# An antibody Fv against a YafQ family toxin

The binder covers a largely helical face of the target, a YafQ family toxin from a type II toxin-antitoxin system of Gammaproteobacteria. This surface mixes hydrophobic and charged side chains and extends onto neighbouring strands and loops. All structures and changes in binding described here come from computation, not measurement.

Target sequence: MRRSCSRTSAYDVPAGRTHRFKKDVALARRRGKDLSKLRHILERLIAEEPLSDRHRDHPLIGDDVGRSECRVEPDWLLLYKLEGEDIIFERTGPHADLFR

Starting antibody Fv: VH: QVQLTESGPGLVAPSQSLSITCTVSGFSHWVVEDHWVRQPPGKGLEWLVVIEFDDVKAYNSALKSRLSISKDNSKSQVFLKMNSLQTDDTAMYYCARESEKDYWGQGTTLTVSS VL: DIELTQSPATLSVTPGDSVSLSCRASQSVGSHLHWYQQKSHESPRLLIKYADELESGIPSRFSGSGSGTDFTLSINSVETEDFGMYFCQQSKSSVRTFGGGTKLEIK

Co-folded model of the target and the binder:
């Protein structure tokens, strides 16, 4: 379990974001999405606090192993990965934008 | 423990510019929205400006031409600049950080007087 | 800009009374309405976020309700420490605004 020991800490983890994530957030804002919902999820992930079940946070498999996905809304996803001691936010948006 | 501390000039003459620094301690990540808010003596709260977690800025519509906000993440500082000061800009100036919790500084007083 | 109108401007009560403070928005803000308390010589303190969510550390005698344009802050059994100013603030627009405030004072 690659990061399990470091992730049992009560401390906020170091957090980064990709250039593509920044563009995805800008697009979500232009589409009128409520970014406070996204911010809440980012804050909880940085604090290593559990998300409620409605966000369906889960690791991905296959070609995307090492990444996780959760729902900000039913068709608004957040993709992130755990890399060493860091959390990296990679993508956010509707399923069609992220997986086409 | 999170603390916000405003630091500014205290007294300035009309037509000059204001620069105030907010220094944040006890906080370690970027998923925040940072605000400036002022309060003239005996009056209500007036929101001035925000820099949001995605770096988008928004300004009080009446003051937009005179305001700027910037930040230096390496120093955990947020900066307010305001040009063309007049006596009615006299107020207490607060910085506030919106995150999962809401954090406010104690404020710094600006007096604009000849 | 979204204008917030608070009423009454002043509310005089005896400790132990229950009160409601009104905030009305010039257009819908959904649930993006927040309530602050400010006591004399202090910074504002967030009480209620997103219309009805109690901020951590705030006594349960405070509650919020409403959506859209009409919002209420309720204080059940006012205590002496509750006297001061109360402001609503909206964040539906990127350009935030505060209401003019309600002063809660001892009768």
């Amino acid at each position: 379990m690659r990061r399990s020991c470091s992730r049992t800490s009560a401390y906020d983890v170091p957090a980064g974001r990709t250039h593509r994530f920044k563009k995805d957030v800008a697009l979500a804002r232009r589409r009128g999405k409520d970014l406070s919902k996204l911010r809440h999820i980012l804050e909880r992930l940085i604090a290593e606090e559990p998300l409620s079940d409605r966000h369906r946070d889960h690791p991905l498999i296959g070609d995307d192993v090492g990444r996780s996905e959760c729902r900000v809304e039913p068709d608004w996803l957040l993709l992130y990965k755990l890399e060493g001691e860091d959390i990296i936010f990679e993508r956010t948006g509707p399923h069609a934008d992220l997986f086409r | 423990q999170v603390q916000l501390t405003e630091s500014g000039p205290g007294l300035v003459a009309p037509s000059q510019s204001l620069s105030i620094t907010c220094t944040v301690s006890g906080f370690s990540h970027w998923v925040v929205e940072d605000h400036w808010v002022r309060q003239p003596p005996g009056k209500g709260l007036e929101w001035l400006v925000v820099i949001e977690f995605d770096d988008v800025k928004a300004y009080n519509s009446a003051l937009k031409s005179r305001l700027s906000i910037s930040k230096d993440n390496s120093k955990s500082q947020v900066f307010l600049k305001m040009n063309s000061l007049q006596t009615d800009d006299t107020a207490m100036y607060y910085c506030a950080r919106e995150s999962e919790k809401d954090y406010w500084g104690q404020g710094t007083t600006l007096t604009v007087s000849s | 800009d979204i204008e917030l109108t608070q009423s009454p401007a002043t509310l005089s009560v005896t400790p132990g009374d229950s009160v409601s403070l009104s905030c009305r928005a010039s257009q819908s803000v959904g649930s993006h309405l927040h309530w602050y308390q400010q006591k004399s010589h202090e910074s504002p303190r967030l009480l209620i976020k997103y219309a009805d969510e109690l901020e951590s550390g705030i006594p349960s005698r405070f509650s919020g309700s409403g959506s859209g344009t009409d919002f209420t802050l309720s204080i059940n059994s006012v205590e002496t420490e509750d006297f001061g100013m109360y402001f609503c603030q909206q964040s539906k627009s990127s350009v935030r605004t505060f209401g003019g405030g309600t002063k809660l004072e001892i009768k």

Residues are numbered sequentially along each chain.

## The edges of the site and CDR-H3

Following heavy-chain V56F and light-chain H32K in the first round, the binder is predicted to bind more tightly. Heavy-chain F56 lies against target R29, as the valine did, but offers the arginine a broad aromatic face. Light-chain K32 turns the histidine's hydrogen bond with target D34 into a salt bridge and adds a hydrogen bond to target S36. Either mutation could be responsible, and both are carried forward.

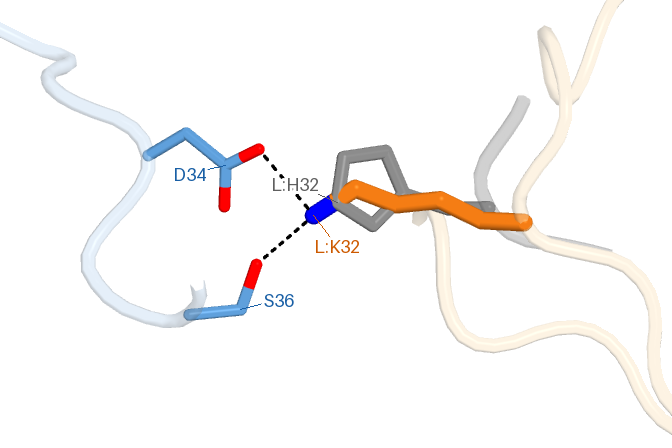
Light-chain H32K beside target D34 and S36, with the old side chain in gray, the new one in orange and target residues in blue. Each close-up shows one of several predicted models, with close polar atoms joined by dashes; the text follows the consensus of the predictions, so the two can differ.

The next round pairs heavy-chain S99D with light-chain Y50L, which greatly hurts predicted binding. The original residues only graze the target, the serine at R39 and E43 and the tyrosine at S36 and R39. An aspartate might be repelled by target E43, but the variant cannot be placed reliably, so the cause remains open. Both mutations are dropped.

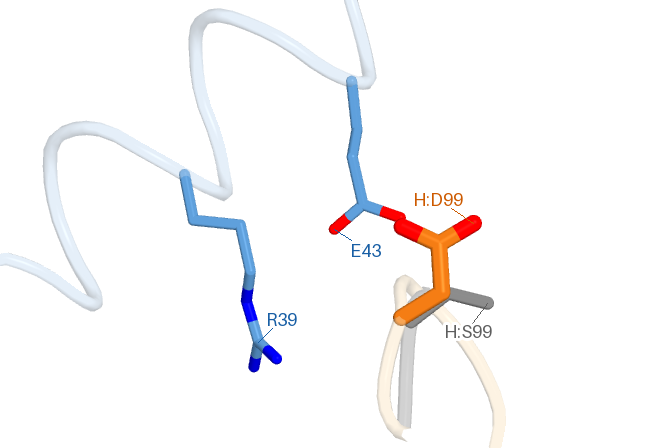
Heavy-chain S99D, overlaid on the earlier design's pose, with target R39 and E43.

The binder with heavy-chain V32Y/E100L/D102S should bind more avidly than the best design so far. Where E100 made a backbone hydrogen bond to target E43, L100 packs against that residue. Positions 32 and 102 have no steady contact before or after. The pose also shifts: heavy-chain H29 reaches target D12 and heavy-chain W30 meets target G16, while heavy-chain V31 and E98 lose contacts with target R39. The gain cannot be assigned to one mutation, and all three are kept.

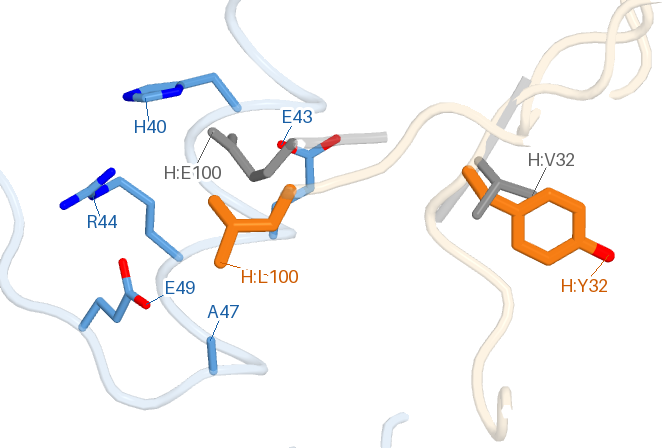
Heavy-chain E100L and V32Y, with target H40, E43, R44, A47 and E49.

## Around target R39

Carrying heavy-chain E33N, the binder outperforms the best design so far in predicted binding. The asparagine gives up a salt bridge with target R39 but still rests against it. Heavy-chain E98 trades a backbone hydrogen bond to R39 for renewed packing and a salt bridge, and heavy-chain V31 touches the arginine again. A plausible inference is that R39 is better served by one well-placed acid and a neutral neighbour than by competing acids. This isolated mutation is carried forward.

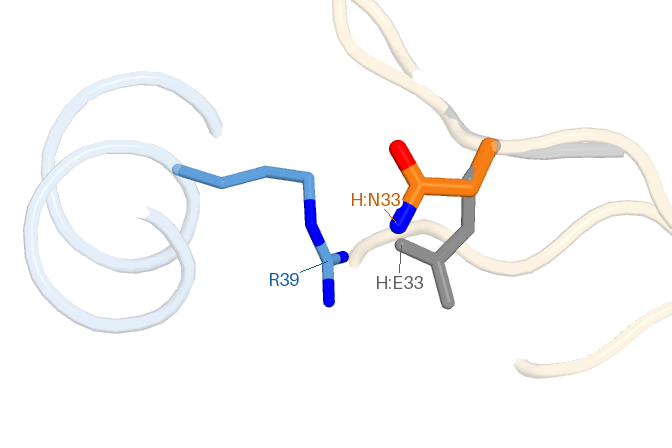
Heavy-chain E33N beside target R39.

## CDR-H2 and target R29

With heavy-chain D54T/F56L, the modelled binder grips the target worse. D54 packed on target V25 and paired with target R29, whereas threonine only brushes V25 and L35. L56 scarcely reaches R29. Heavy-chain E52 also loses its salt bridge to R29, and heavy-chain F53 its backbone hydrogen bond to target R17, suggesting that the whole loop loosens. The pair is discarded.

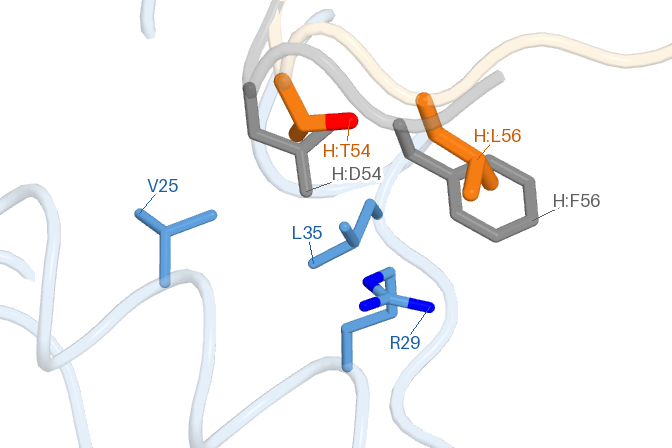
Heavy-chain D54T and F56L with target V25, R29 and L35.

After heavy-chain D54I/F56E, the binder is expected to bind far less tightly. The new contacts look reasonable, with I54 against target V25 and L35 and E56 in a salt bridge with target R29. However, heavy-chain E52 and position 54 both lose their pairing with R29, and heavy-chain F53 comes away from V25 and L35. Relocating the acid apparently does not replace the original arrangement, which is retained.

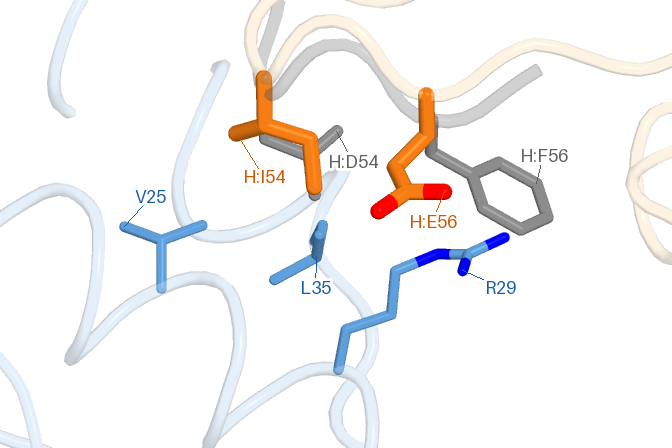
Heavy-chain D54I and F56E with target V25, R29 and L35.

Heavy-chain S28A/E52D/F56G hurts predicted binding. Position 28 has no steady contact in either form, and the shorter D52 keeps the salt bridge to target R29. Glycine removes the side chain that covered R29, and heavy-chain N33 slips off target R39. Lost packing is a likely, though not isolated, cause. None of these mutations is kept.

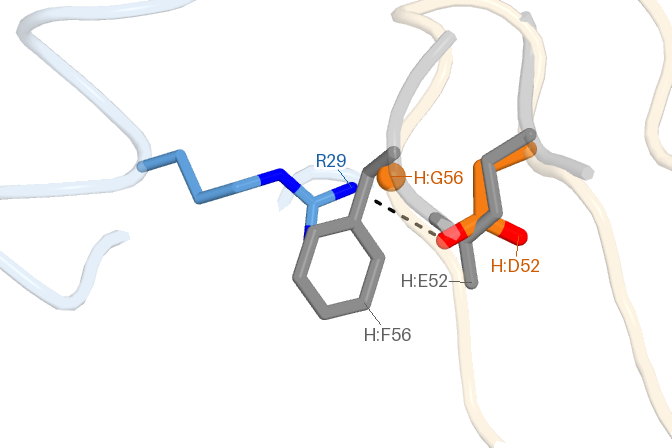
Heavy-chain E52D and F56G beside target R29.

## CDR-H1, CDR-H3 and the light chain

The binder with heavy-chain W30L/S99N and light-chain K32D should bind far less avidly than the best design so far. Heavy-chain W30 hydrogen-bonds to the backbone of target A15 and spreads across target G16, R17, F21, L42 and F89. Leucine cannot make that hydrogen bond and reaches only A15 and G16. Light-chain D32 abandons the salt bridge with target D34, as expected for like charges. Heavy-chain N99 gains packing on target E43, evidently too little to compensate, and the set is dropped.

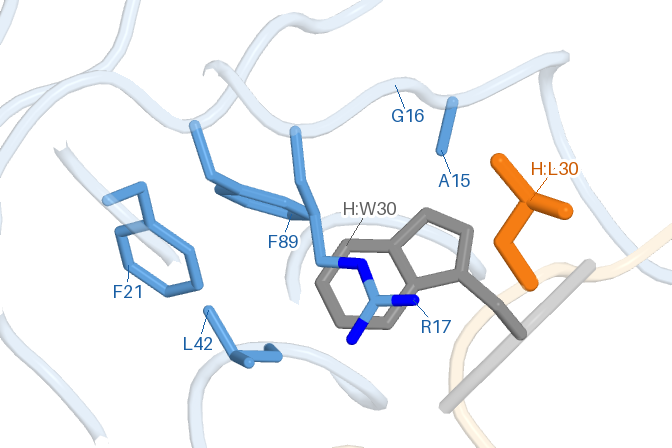
Heavy-chain W30L with target A15, G16, R17, F21, L42 and F89.

A variant carrying heavy-chain F56V/L100D and light-chain K32H roughly matches the best design so far in predicted binding. Heavy-chain V56 still packs on target R29, and light-chain H32 hydrogen-bonds to target D34 in place of the salt bridge. Heavy-chain D100 keeps the leucine's packing and backbone hydrogen bond with target E43, despite the like charge. The contacts do not explain why undoing the first round costs so little, but these positions appear to allow alternatives. The variant is not adopted.

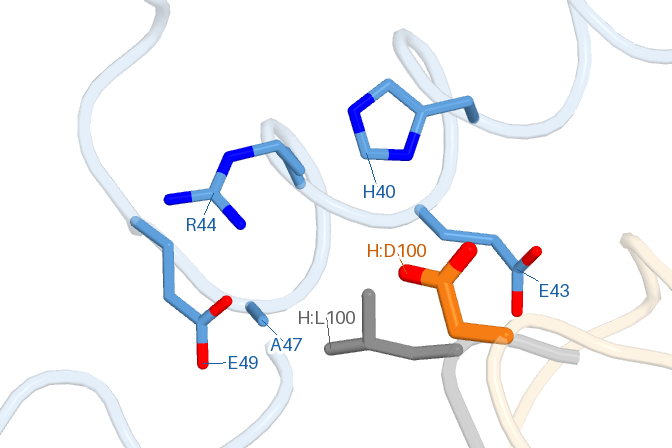
Heavy-chain L100D with target H40, E43, R44, A47 and E49.

## CDR-H2 and its neighbours

With heavy-chain Y32M/D54E and light-chain Y50W, the computed grip is worse. Heavy-chain position 32 remains marginal, and light-chain W50 gains packing on target S36. The longer heavy-chain E54 still touches target V25 but pairs with target R17 instead of R29. Heavy-chain F53 gains target L42 while losing V25 and its backbone hydrogen bond to R17. Side-chain length may therefore matter at position 54 as well as charge. These mutations are discarded.

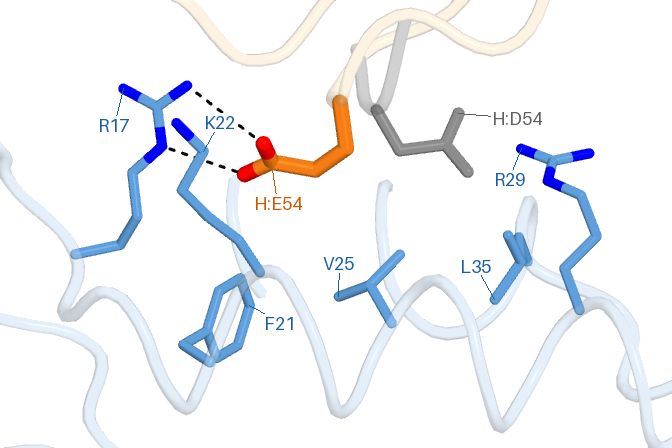
Heavy-chain D54E with target R17, F21, K22, V25, R29 and L35.

Following heavy-chain D55E/K57E, the binder is predicted to bind about as tightly as the best design so far. Neither position contacts the target steadily before or after, so the added negative charge presumably finds no partner. The pair is not carried forward.

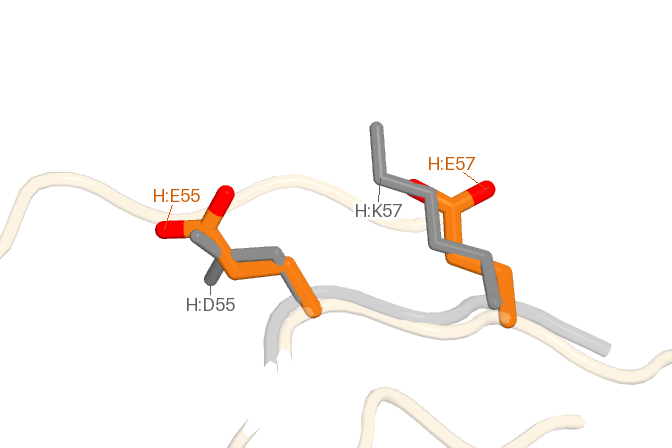
Heavy-chain D55E and K57E, with no target residue close enough to be drawn.

## The hydrophobic patch from target V25 to I46

Heavy-chain H29N/F53Y weakens predicted binding. N29 stays on target I46 but loses the histidine's hydrogen bond and packing with target D12. Y53 adds a hydrogen bond to the backbone of target L35 and keeps the phenylalanine's other contacts, except that with target V25. Either loss could outweigh the new bond, and neither mutation is kept.

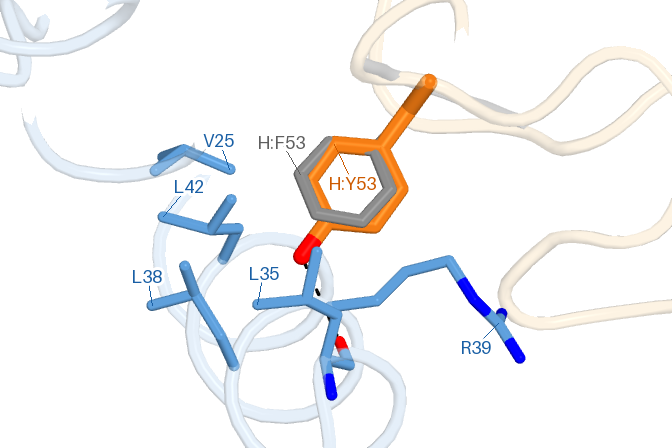
Heavy-chain F53Y with target V25, L35, L38, R39 and L42.

The binder with heavy-chain F53S alone should bind far less avidly than the best design so far. The phenylalanine sits against target V25, L35 and R39, with its backbone hydrogen-bonded to target R17. A small, polar serine probably leaves this space unfilled, although no dependable pose emerges to confirm it. F53 stays.

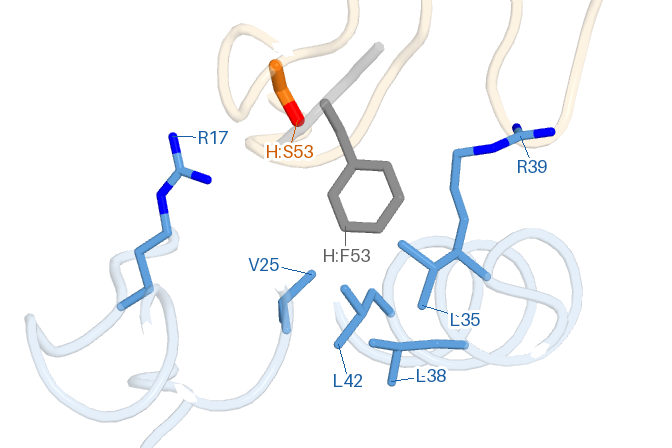
Heavy-chain F53S, overlaid on the earlier design's pose, with target R17, V25, L35, L38, R39 and L42.

Carrying heavy-chain V31A, the binder is computed to perform about as well as the best design so far. Valine packs on target R39, L42, E43 and I46, which alanine only skims. New contacts may compensate: heavy-chain H29 and S99 engage target E43, and heavy-chain E98 adds a backbone hydrogen bond to target R39. Valine is retained.

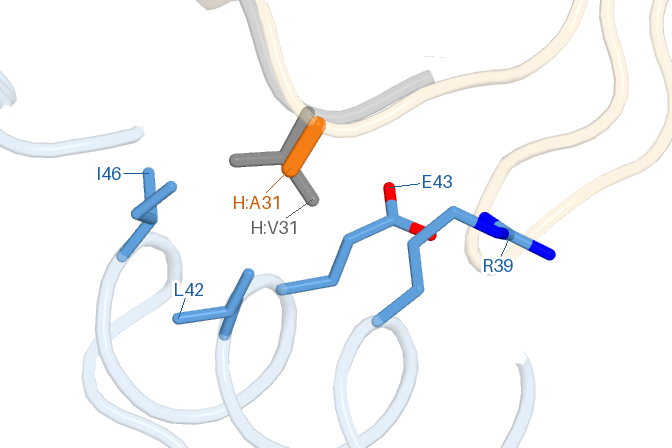
Heavy-chain V31A with target R39, L42, E43 and I46.

With heavy-chain F53I/D54P, the binder is predicted to grip far worse. I53 merely grazes target L35, losing the ring's packing and the backbone hydrogen bond to target R17. P54 still meets target V25 but cannot pair with target R29. Hydrophobicity alone seems insufficient here, though proline may also distort the loop. Both mutations are dropped.

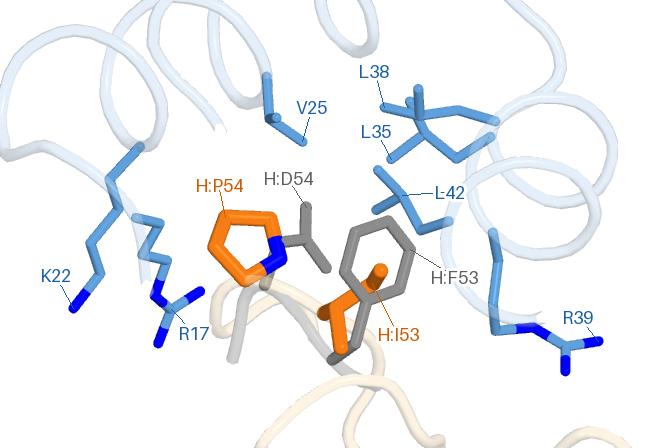
Heavy-chain F53I and D54P with target R17, K22, V25, L35, L38, R39 and L42.

## What this target wants from a binder

The best design overall comes from the fourth round and combines heavy-chain V32Y/E33N/V56F/E100L/D102S with light-chain H32K. Its modelled interface is confident, and it is predicted to bind far better than the starting Fv.

Final antibody Fv: VH: QVQLTESGPGLVAPSQSLSITCTVSGFSHWVYNDHWVRQPPGKGLEWLVVIEFDDFKAYNSALKSRLSISKDNSKSQVFLKMNSLQTDDTAMYYCARESLKSYWGQGTTLTVSS VL: DIELTQSPATLSVTPGDSVSLSCRASQSVGSKLHWYQQKSHESPRLLIKYADELESGIPSRFSGSGSGTDFTLSINSVETEDFGMYFCQQSKSSVRTFGGGTKLEIK

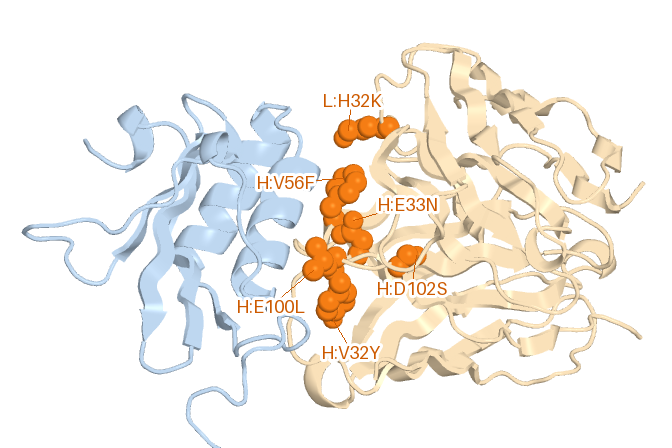
The whole final complex, with the target in pale blue, the binder in pale orange and side chains that differ from the start as orange spheres.

The predictions favor two aromatic anchors on the heavy chain: W30 across target A15–R17, F21, L42 and F89, and F53 against target V25, L35 and R39. Only F53 is tested in isolation. At target R29, they favor heavy-chain acids E52 and D54, with phenylalanine or valine packing from position 56. At target R39, they favor heavy-chain E98 beside a neutral N33. Heavy-chain H29 suits target D12, and lysine or histidine at light-chain position 32 suits target D34. Heavy-chain positions 31, 55, 57 and 100 appear more tolerant.

The predictions argue against shrinking either aromatic anchor, replacing heavy-chain D54 or adding a second acid at target R39. With less certainty, they also disfavor acids at heavy-chain position 99 and light-chain position 32, which lie near acidic target residues.